Biochemist: The target is a DUF3310 domain-containing protein from Campylobacter, possibly just one domain of it: MSIDYINKPPHYQAFGFESIKMVNIIVKEITWNGCVAAYVFNAIKYCIRAKYKNNFNQDKEKALFYIKAIIKEYEKNKNKSIKNTYKFEDIIKIENYLQRIAEKDKKLSKILKEIINENFLLAQQLIKKY

The starting binder is a nanobody, numbered sequentially rather than by an antibody scheme: QVQLVETGGGSVQAGDSLTLSCAASERGIFNHAIGWYRQVPGKEREPVAALAVLDERRNYADSVEGRFTISRDNAKNTMYLRMSSLKPEDTAVYYCAAHVSVGWDSIRTYWGQGTQVTVSS

This is the structural model for those sequences.
Amino acid sequence: MSIDYINKPPHYQAFGFESIKMVNIIVKEITWNGCVAAYVFNAIKYCIRAKYKNNFNQDKEKALFYIKAIIKEYEKNKNKSIKNTYKFEDIIKIENYLQRIAEKDKKLSKILKEIINENFLLAQQLIKKY
Amino acid sequence: QVQLVETGGGSVQAGDSLTLSCAASERGIFNHAIGWYRQVPGKEREPVAALAVLDERRNYADSVEGRFTISRDNAKNTMYLRMSSLKPEDTAVYYCAAHVSVGWDSIRTYWGQGTQVTVSS
């Protein structure tokens, strides 16, 4: 048995490629600001990476950077921002991914849930404690 | 062996309220994504309301937004659909569902038997 560090690194076997599917569902609904979509993608990415790479604190700081950027965009664009809504089937898929993540890391699943629910200040606090 | 049983259906007048209940035969079923669906004869079953386990976000079909409320009570192993300001268009068989995760891309859905709601003019 061998670990494929290039195509299927250990952290991606647990959360990786399946987490990308979840993130795609989420960011596709952020239609009002493409920068916010990119920031949300990166915030989730670095949260997922943090415990499974050698640079835990660096990845936490990167996640926090993108959360701050999201918050600034919402403050700057209060009259243009739109709260995300999801199709019923996408809600079910998101919940499925969060449950699978929670089986290995309940704190990570909670952080991701708050990002998805657009509770960015709470997500920021949870990342700091992570 | 998982069974979901709806109760609370019936015939009412337009403007009335009803509360549907869905009891699960096993605990933990409502620790997954849950929903209410409805079906008019000859049409596909359509989603009405969904409730995520890990957050408080509730999602509703546009036609029931503001009138229907989904909730759950894990202590009673029961979920609910509170329906107010009912319209004749709400007439359908209502089904509860639990969308149980069995893998990353695998969801097994358990359905109740359905309960009839009839709204007269």

Where does it sit?

Structural biologist: Mainly along the target's helical stretch from F88 to A102, with neighbouring helices contributing residues such as K21 and N117. The binder's three CDR loops and a little framework face this surface. Every structure here is computed, and every verdict on binding is a prediction from the modelled interface, not a measurement.

Biochemist: Binder L54, in CDR2, packs against target L98 and K113 and makes backbone hydrogen bonds to E95 and K113. Determine whether binding rises after L54P.

Structural biologist: No, predicted binding falls, and the variant has no reliable placement on the target. Proline lacks a backbone NH and restricts the chain, which probably suits this hydrogen-bonded stretch badly. The starting design remains the current lead.

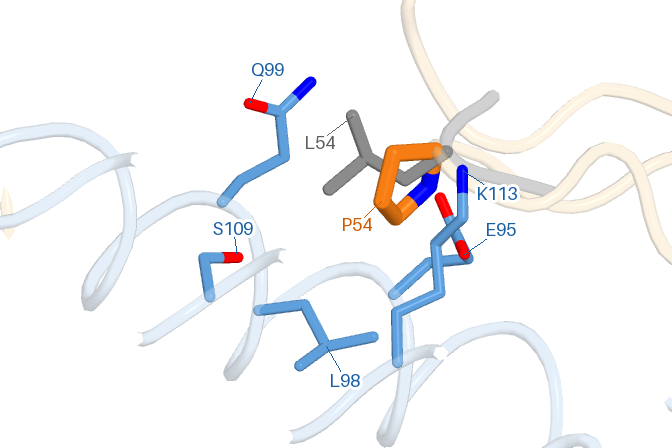
L54P overlaid on the earlier pose near target E95, L98 and K113, with the old side chain gray, the new one orange and target residues blue. Only one of the repeated predictions is pictured each time, with dashes for its possible hydrogen bonds; the text goes by what most predictions agree on, which may be fewer bonds.

Biochemist: Binder A33, in CDR1, only grazes target I92 and E95. Give me a call on A33F: keep, cut, or indifferent?

Structural biologist: Cut; predicted binding worsens. The model cannot settle on a pose, perhaps because there is too little room for a phenyl ring.

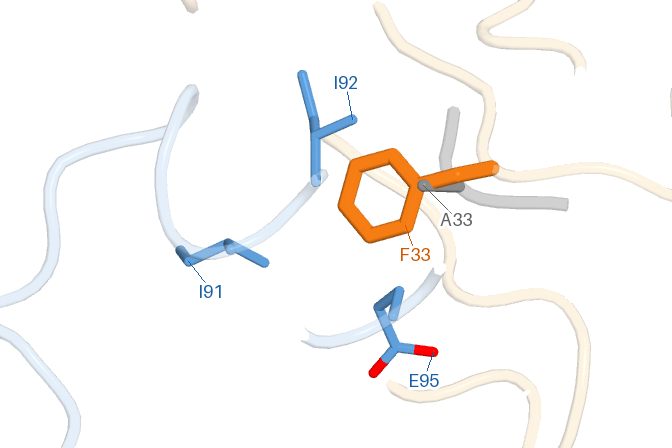
A33F beside target I91, I92 and E95.

Biochemist: Binder R57, in CDR2, lies near target K83, another positive charge. Is R57G worth pursuing?

Structural biologist: No, it is predicted to bind worse, with no dependable pose. Any relief from repulsion may be outweighed by losing the side chain and loosening the backbone.

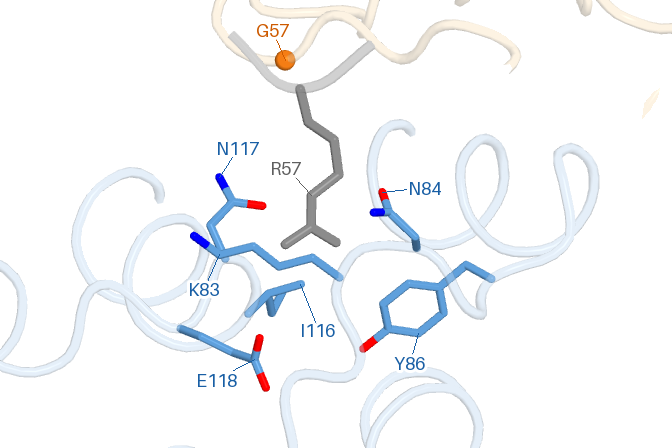
R57G near target K83, N117 and E118.

Biochemist: Binder G103, in CDR3, makes a backbone hydrogen bond to target N96. Might G103S be expected to bind more poorly?

Structural biologist: No; it should bind better, and it becomes the current lead. Serine keeps that bond, while binder D105 loses one to target Y97, so the contacts don't explain the gain. Replacing flexible glycine may steady the loop.

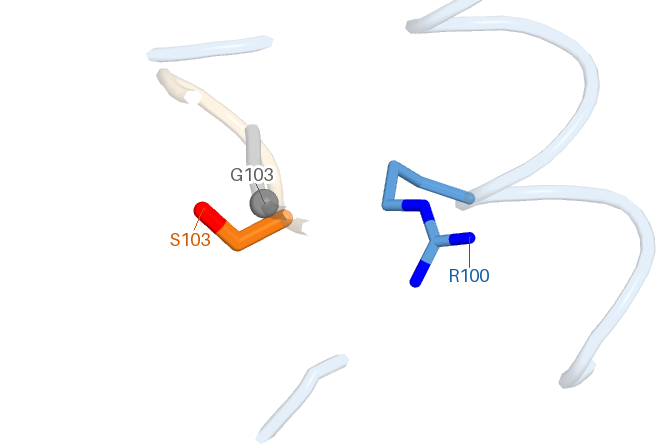
G103S beside target R100.

Biochemist: In the current lead, binder R57 is still near target K83 and also forms a salt bridge with E118. Should R57S bind worse?

Structural biologist: Yes, far worse in the prediction, and its position on the target is uncertain. Serine has neither the charge nor the length for that bridge, which may be part of the cost.

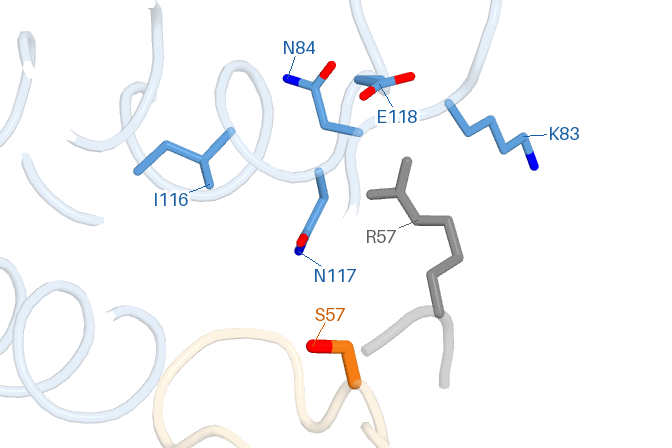
R57S overlaid on the earlier pose near target K83, N117 and E118.

Biochemist: Binder H99, in CDR3, rests against target I92. Does binding rise after H99Y?

Structural biologist: No, it is predicted to fall. Tyrosine still meets I92, but binder N31 loses its backbone hydrogen bond to target Q99, and binder A33 loses its packing with target I92 and E95. The larger ring may nudge CDR1 away.

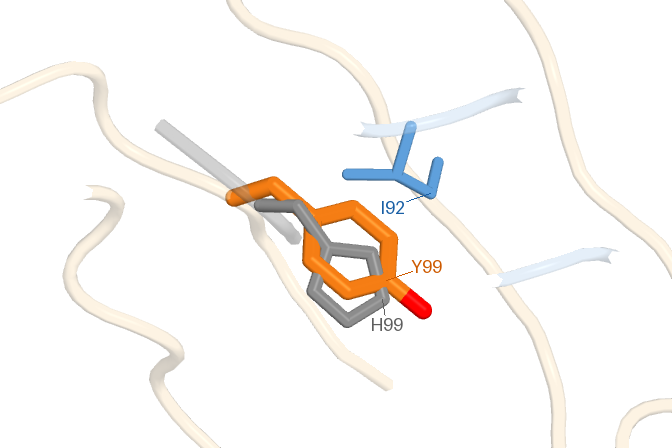
H99Y beside target I92.

Biochemist: Back to binder R57, between target K83 and its salt-bridge partner E118. Keep or cut R57H?

Structural biologist: Cut; predicted binding worsens sharply, and no convincing pose emerges. Histidine is shorter and mostly neutral. Taken with glycine and serine, it suggests this position needs arginine's reach, its charge, or both.

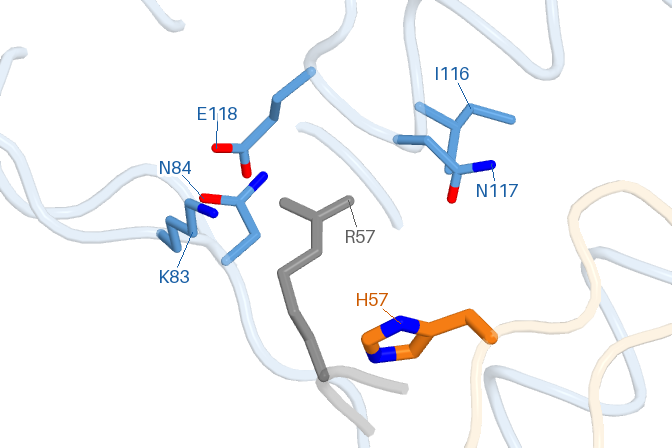
R57H overlaid on the earlier pose near target K83, N117 and E118.

Biochemist: Is H99K worth pursuing, with lysine replacing the binder ring that touches target I92?

Structural biologist: No, it should bind far worse, and the model finds no trustworthy placement. A flexible, charged chain is probably a poor partner for isoleucine. Given the tyrosine result, a compact ring seems to fit best.

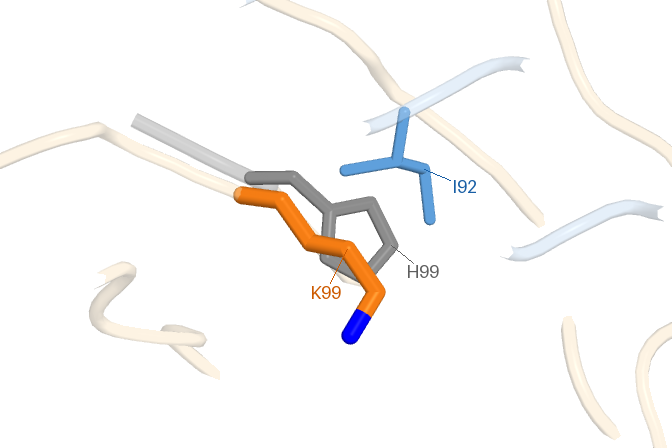
H99K overlaid on the earlier pose beside target I92.

Biochemist: Binder N59, in CDR2, now just brushes target F88. Might N59K bind more poorly?

Structural biologist: No; it should bind far better, and it becomes the current lead, carrying G103S along. Lysine hydrogen bonds to the backbone of target Y86 and packs against Y86, K87, F88 and I91. Binder D55 also gains hydrogen bonds to target E95 and N117, plus packing with L98. Lysine's length probably lets its carbons lie along the surface while its amine reaches the backbone.

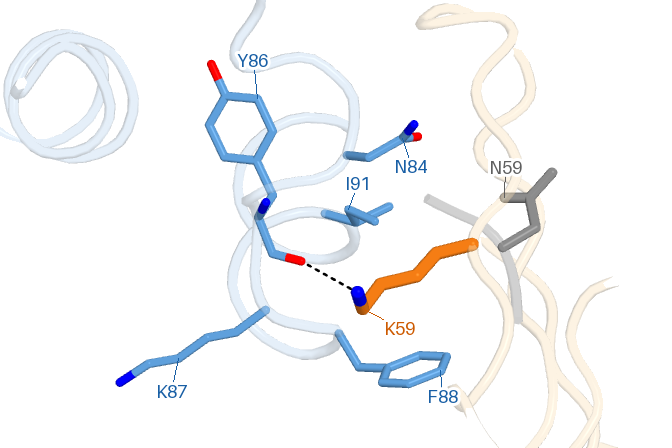
N59K among target Y86, K87, F88 and I91.

Biochemist: Binder S106, in CDR3, hardly reaches target N96. Should S106T bind worse than the current lead?

Structural biologist: No, the prediction is about the same, so it isn't carried forward. Threonine makes equally little contact, and its extra methyl apparently has nothing to meet.

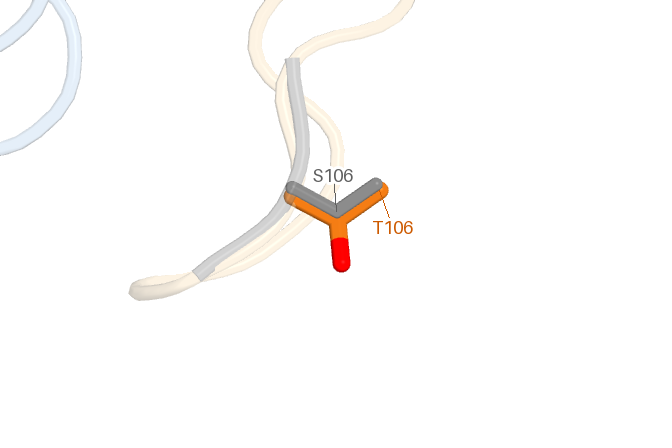
S106T, with no target residue close enough to draw.

Biochemist: Binder S101, in CDR3, hydrogen bonds to target N96 and R100 and packs against N96 and Q99. Determine whether binding rises after S101E.

Structural biologist: No, predicted binding falls steeply, leaving no credible pose. Glutamate might seem a natural partner for R100, but it is probably too long for the space serine occupies.

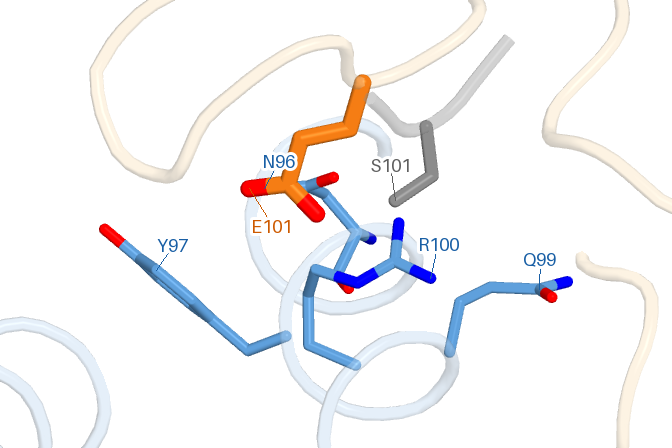
S101E overlaid on the earlier pose near target N96, Q99 and R100.

Biochemist: Binder A52, in CDR2, sits against target E95. What is your call on A52W?

Structural biologist: Cut; predicted binding is much worse. Tryptophan touches target I91 as well as E95, and binder D105 regains its bond to target Y97. However, binder V53 and D55 lose their backbone hydrogen bonds to target E95, and binder A33 loses its packing there. The bulky ring seems to prise the loops off that residue.

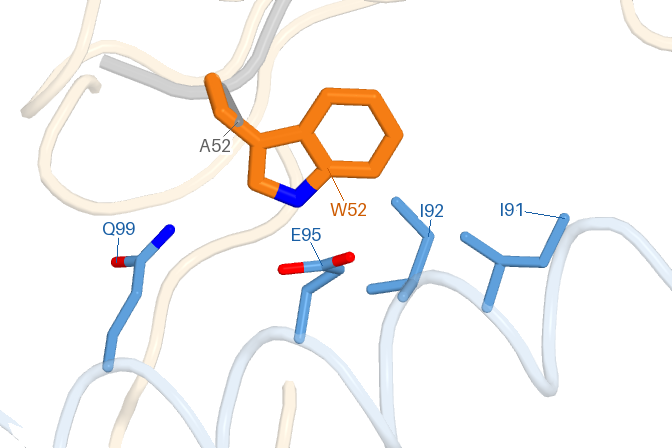
A52W near target I91, I92 and E95, with the old binder overlaid on the new pose.

Biochemist: Binder N31, in CDR1, hydrogen bonds through its backbone to target Q99. Is N31Y worth pursuing?

Structural biologist: Not for binding; the prediction is essentially unchanged, so asparagine stays. The bond survives, plausibly because it doesn't involve the side chain. Binder W104 picks up packing with target M22, to no evident benefit.

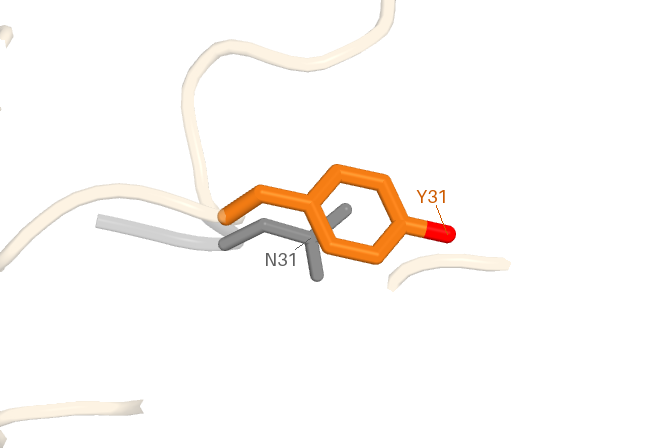
N31Y, with no target residue close enough to draw.

Biochemist: Binder S101 still has its hydrogen bonds to target N96 and R100. Might S101N be expected to bind more poorly?

Structural biologist: Yes, poorer binding is expected. Asparagine packs against both residues but bonds to neither. Binder I107 gains contact with target K93, while binder D55 loses target L98 and binder E56 loses its packing and salt bridge with target K113. Together with glutamate, this suggests a small hydroxyl fits where larger polar groups don't.

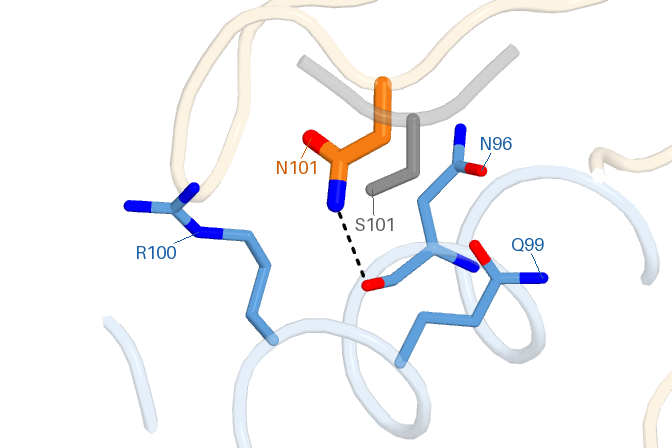
S101N beside target N96, Q99 and R100.

Biochemist: Binder D55, in CDR2, makes backbone hydrogen bonds to target E95 and N117, bonds to N117 through its side chain too, and touches L98. Should D55L bind worse than the current lead?

Structural biologist: No, it should bind better, and it becomes the current lead. Leucine gives up the side-chain bond but keeps the backbone ones, and packs against target I94, L98 and I116. That hydrophobic patch probably prefers leucine to a carboxylate. A like-charge approach between binder D105 and target E18 also disappears.

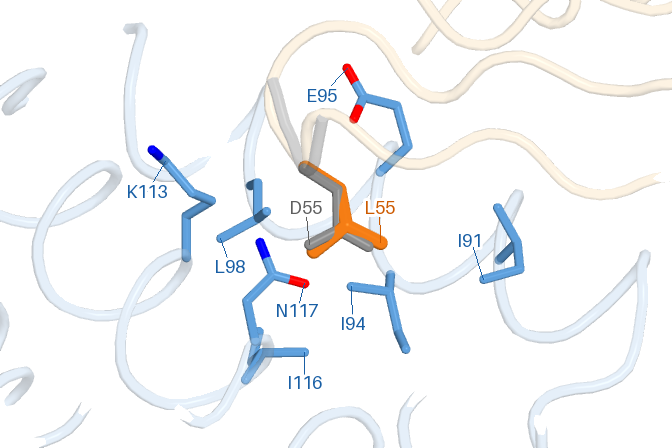
D55L among target I94, E95, L98, I116 and N117.

Biochemist: Binder L54 now packs against target E95, L98 and Q99, with a backbone hydrogen bond to E95. Does binding rise after L54P in this background?

Structural biologist: No, predicted binding drops a long way. Proline touches only E95 and loses the hydrogen bond. New bonds from binder H32 to target Q99 and from binder V102 to target R100 don't compensate. Both proline rounds suggest that leucine's backbone NH and packing matter.

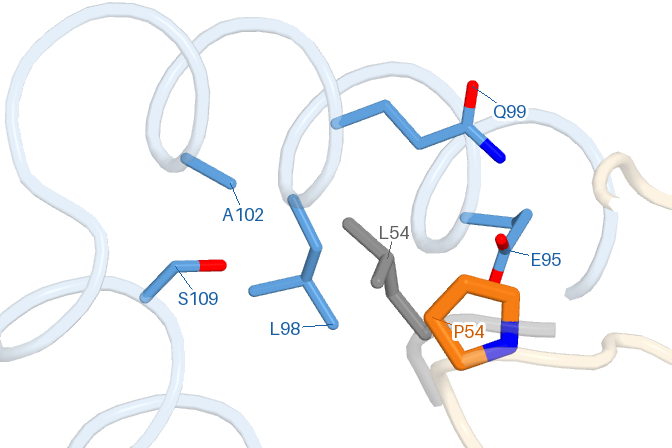
L54P near target E95, L98 and Q99.

Biochemist: Binder L55 lies against target I94, L98 and I116, with backbone bonds to E95 and N117. Keep, cut, or indifferent on L55R?

Structural biologist: Cut; predicted binding worsens. Arginine keeps the backbone bonds and the contacts with L98 and I116, and adds target Y86 and a side-chain bond to N117, but loses I94. Binder R57 gives up target Y86 and its own hydrogen bond to N117, merely packing there instead. The arginines may compete, and neither charge tried at position 55 seems to suit the patch as leucine does.

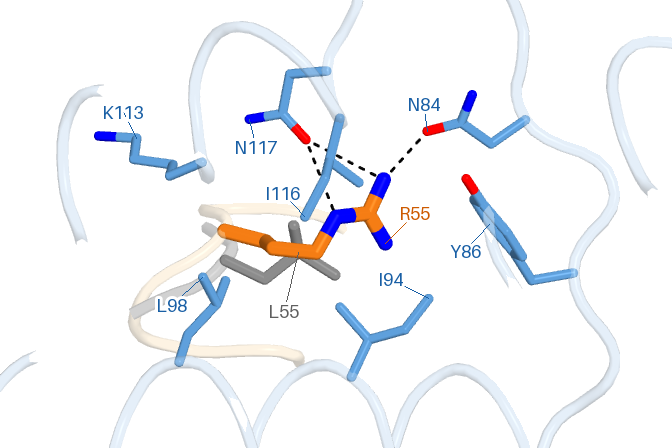
L55R among target Y86, I94, L98, I116 and N117.

Biochemist: Binder E56, in CDR2, packs against target K113 and forms a salt bridge with it. Is E56D worth pursuing?

Structural biologist: Not for binding; the prediction is about level, so glutamate stays. The shorter aspartate scarcely reaches K113, which suggests this salt bridge contributes little.

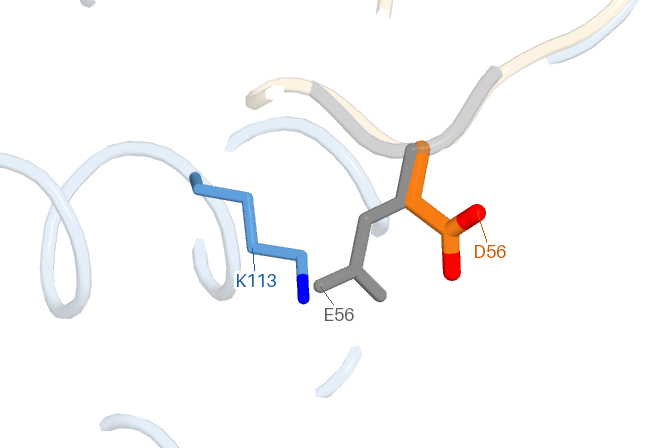
E56D beside target K113.

Biochemist: Which design comes out best overall?

Structural biologist: The one combining D55L+N59K+G103S. It is predicted to bind far better than the start, with a confidently modelled interface: QVQLVETGGGSVQAGDSLTLSCAASERGIFNHAIGWYRQVPGKEREPVAALAVLLERRKYADSVEGRFTISRDNAKNTMYLRMSSLKPEDTAVYYCAAHVSVSWDSIRTYWGQGTQVTVSS

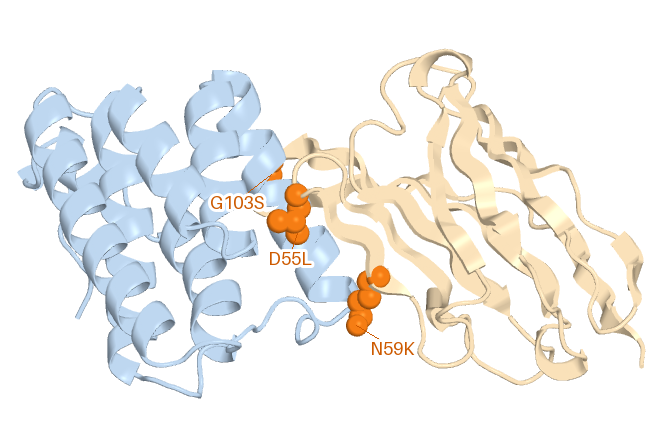
The final complex, with the target pale blue, the binder pale orange and the side chains that differ from the start shown as orange spheres.

Biochemist: So what does this target want from a binder?

Structural biologist: The predictions favor a CDR2 whose backbone at positions 53 to 55 hydrogen bonds to target E95, with leucines at 54 and 55 covering the hydrophobic surface around target L98. They favor long, positive side chains at 57 and 59: arginine reaching target K83, Y86 and N117, and lysine lying along target Y86 to F88.

In CDR3, they favor histidine at 99 against target I92, and serines at 101 and 103 by target N96. Binder W104 packs broadly around target Y97 and R100, and binder D105 pairs with target K21, though no round tests either position. Binder positions 31, 56 and 106 tolerate the changes tried.

The predictions argue against proline at 54, charge at 55, shortening 57, and larger side chains at 33, 52, 99 or 101. Keep the binder compact where it lies close against the target helix, and preserve the backbone bonds to target E95.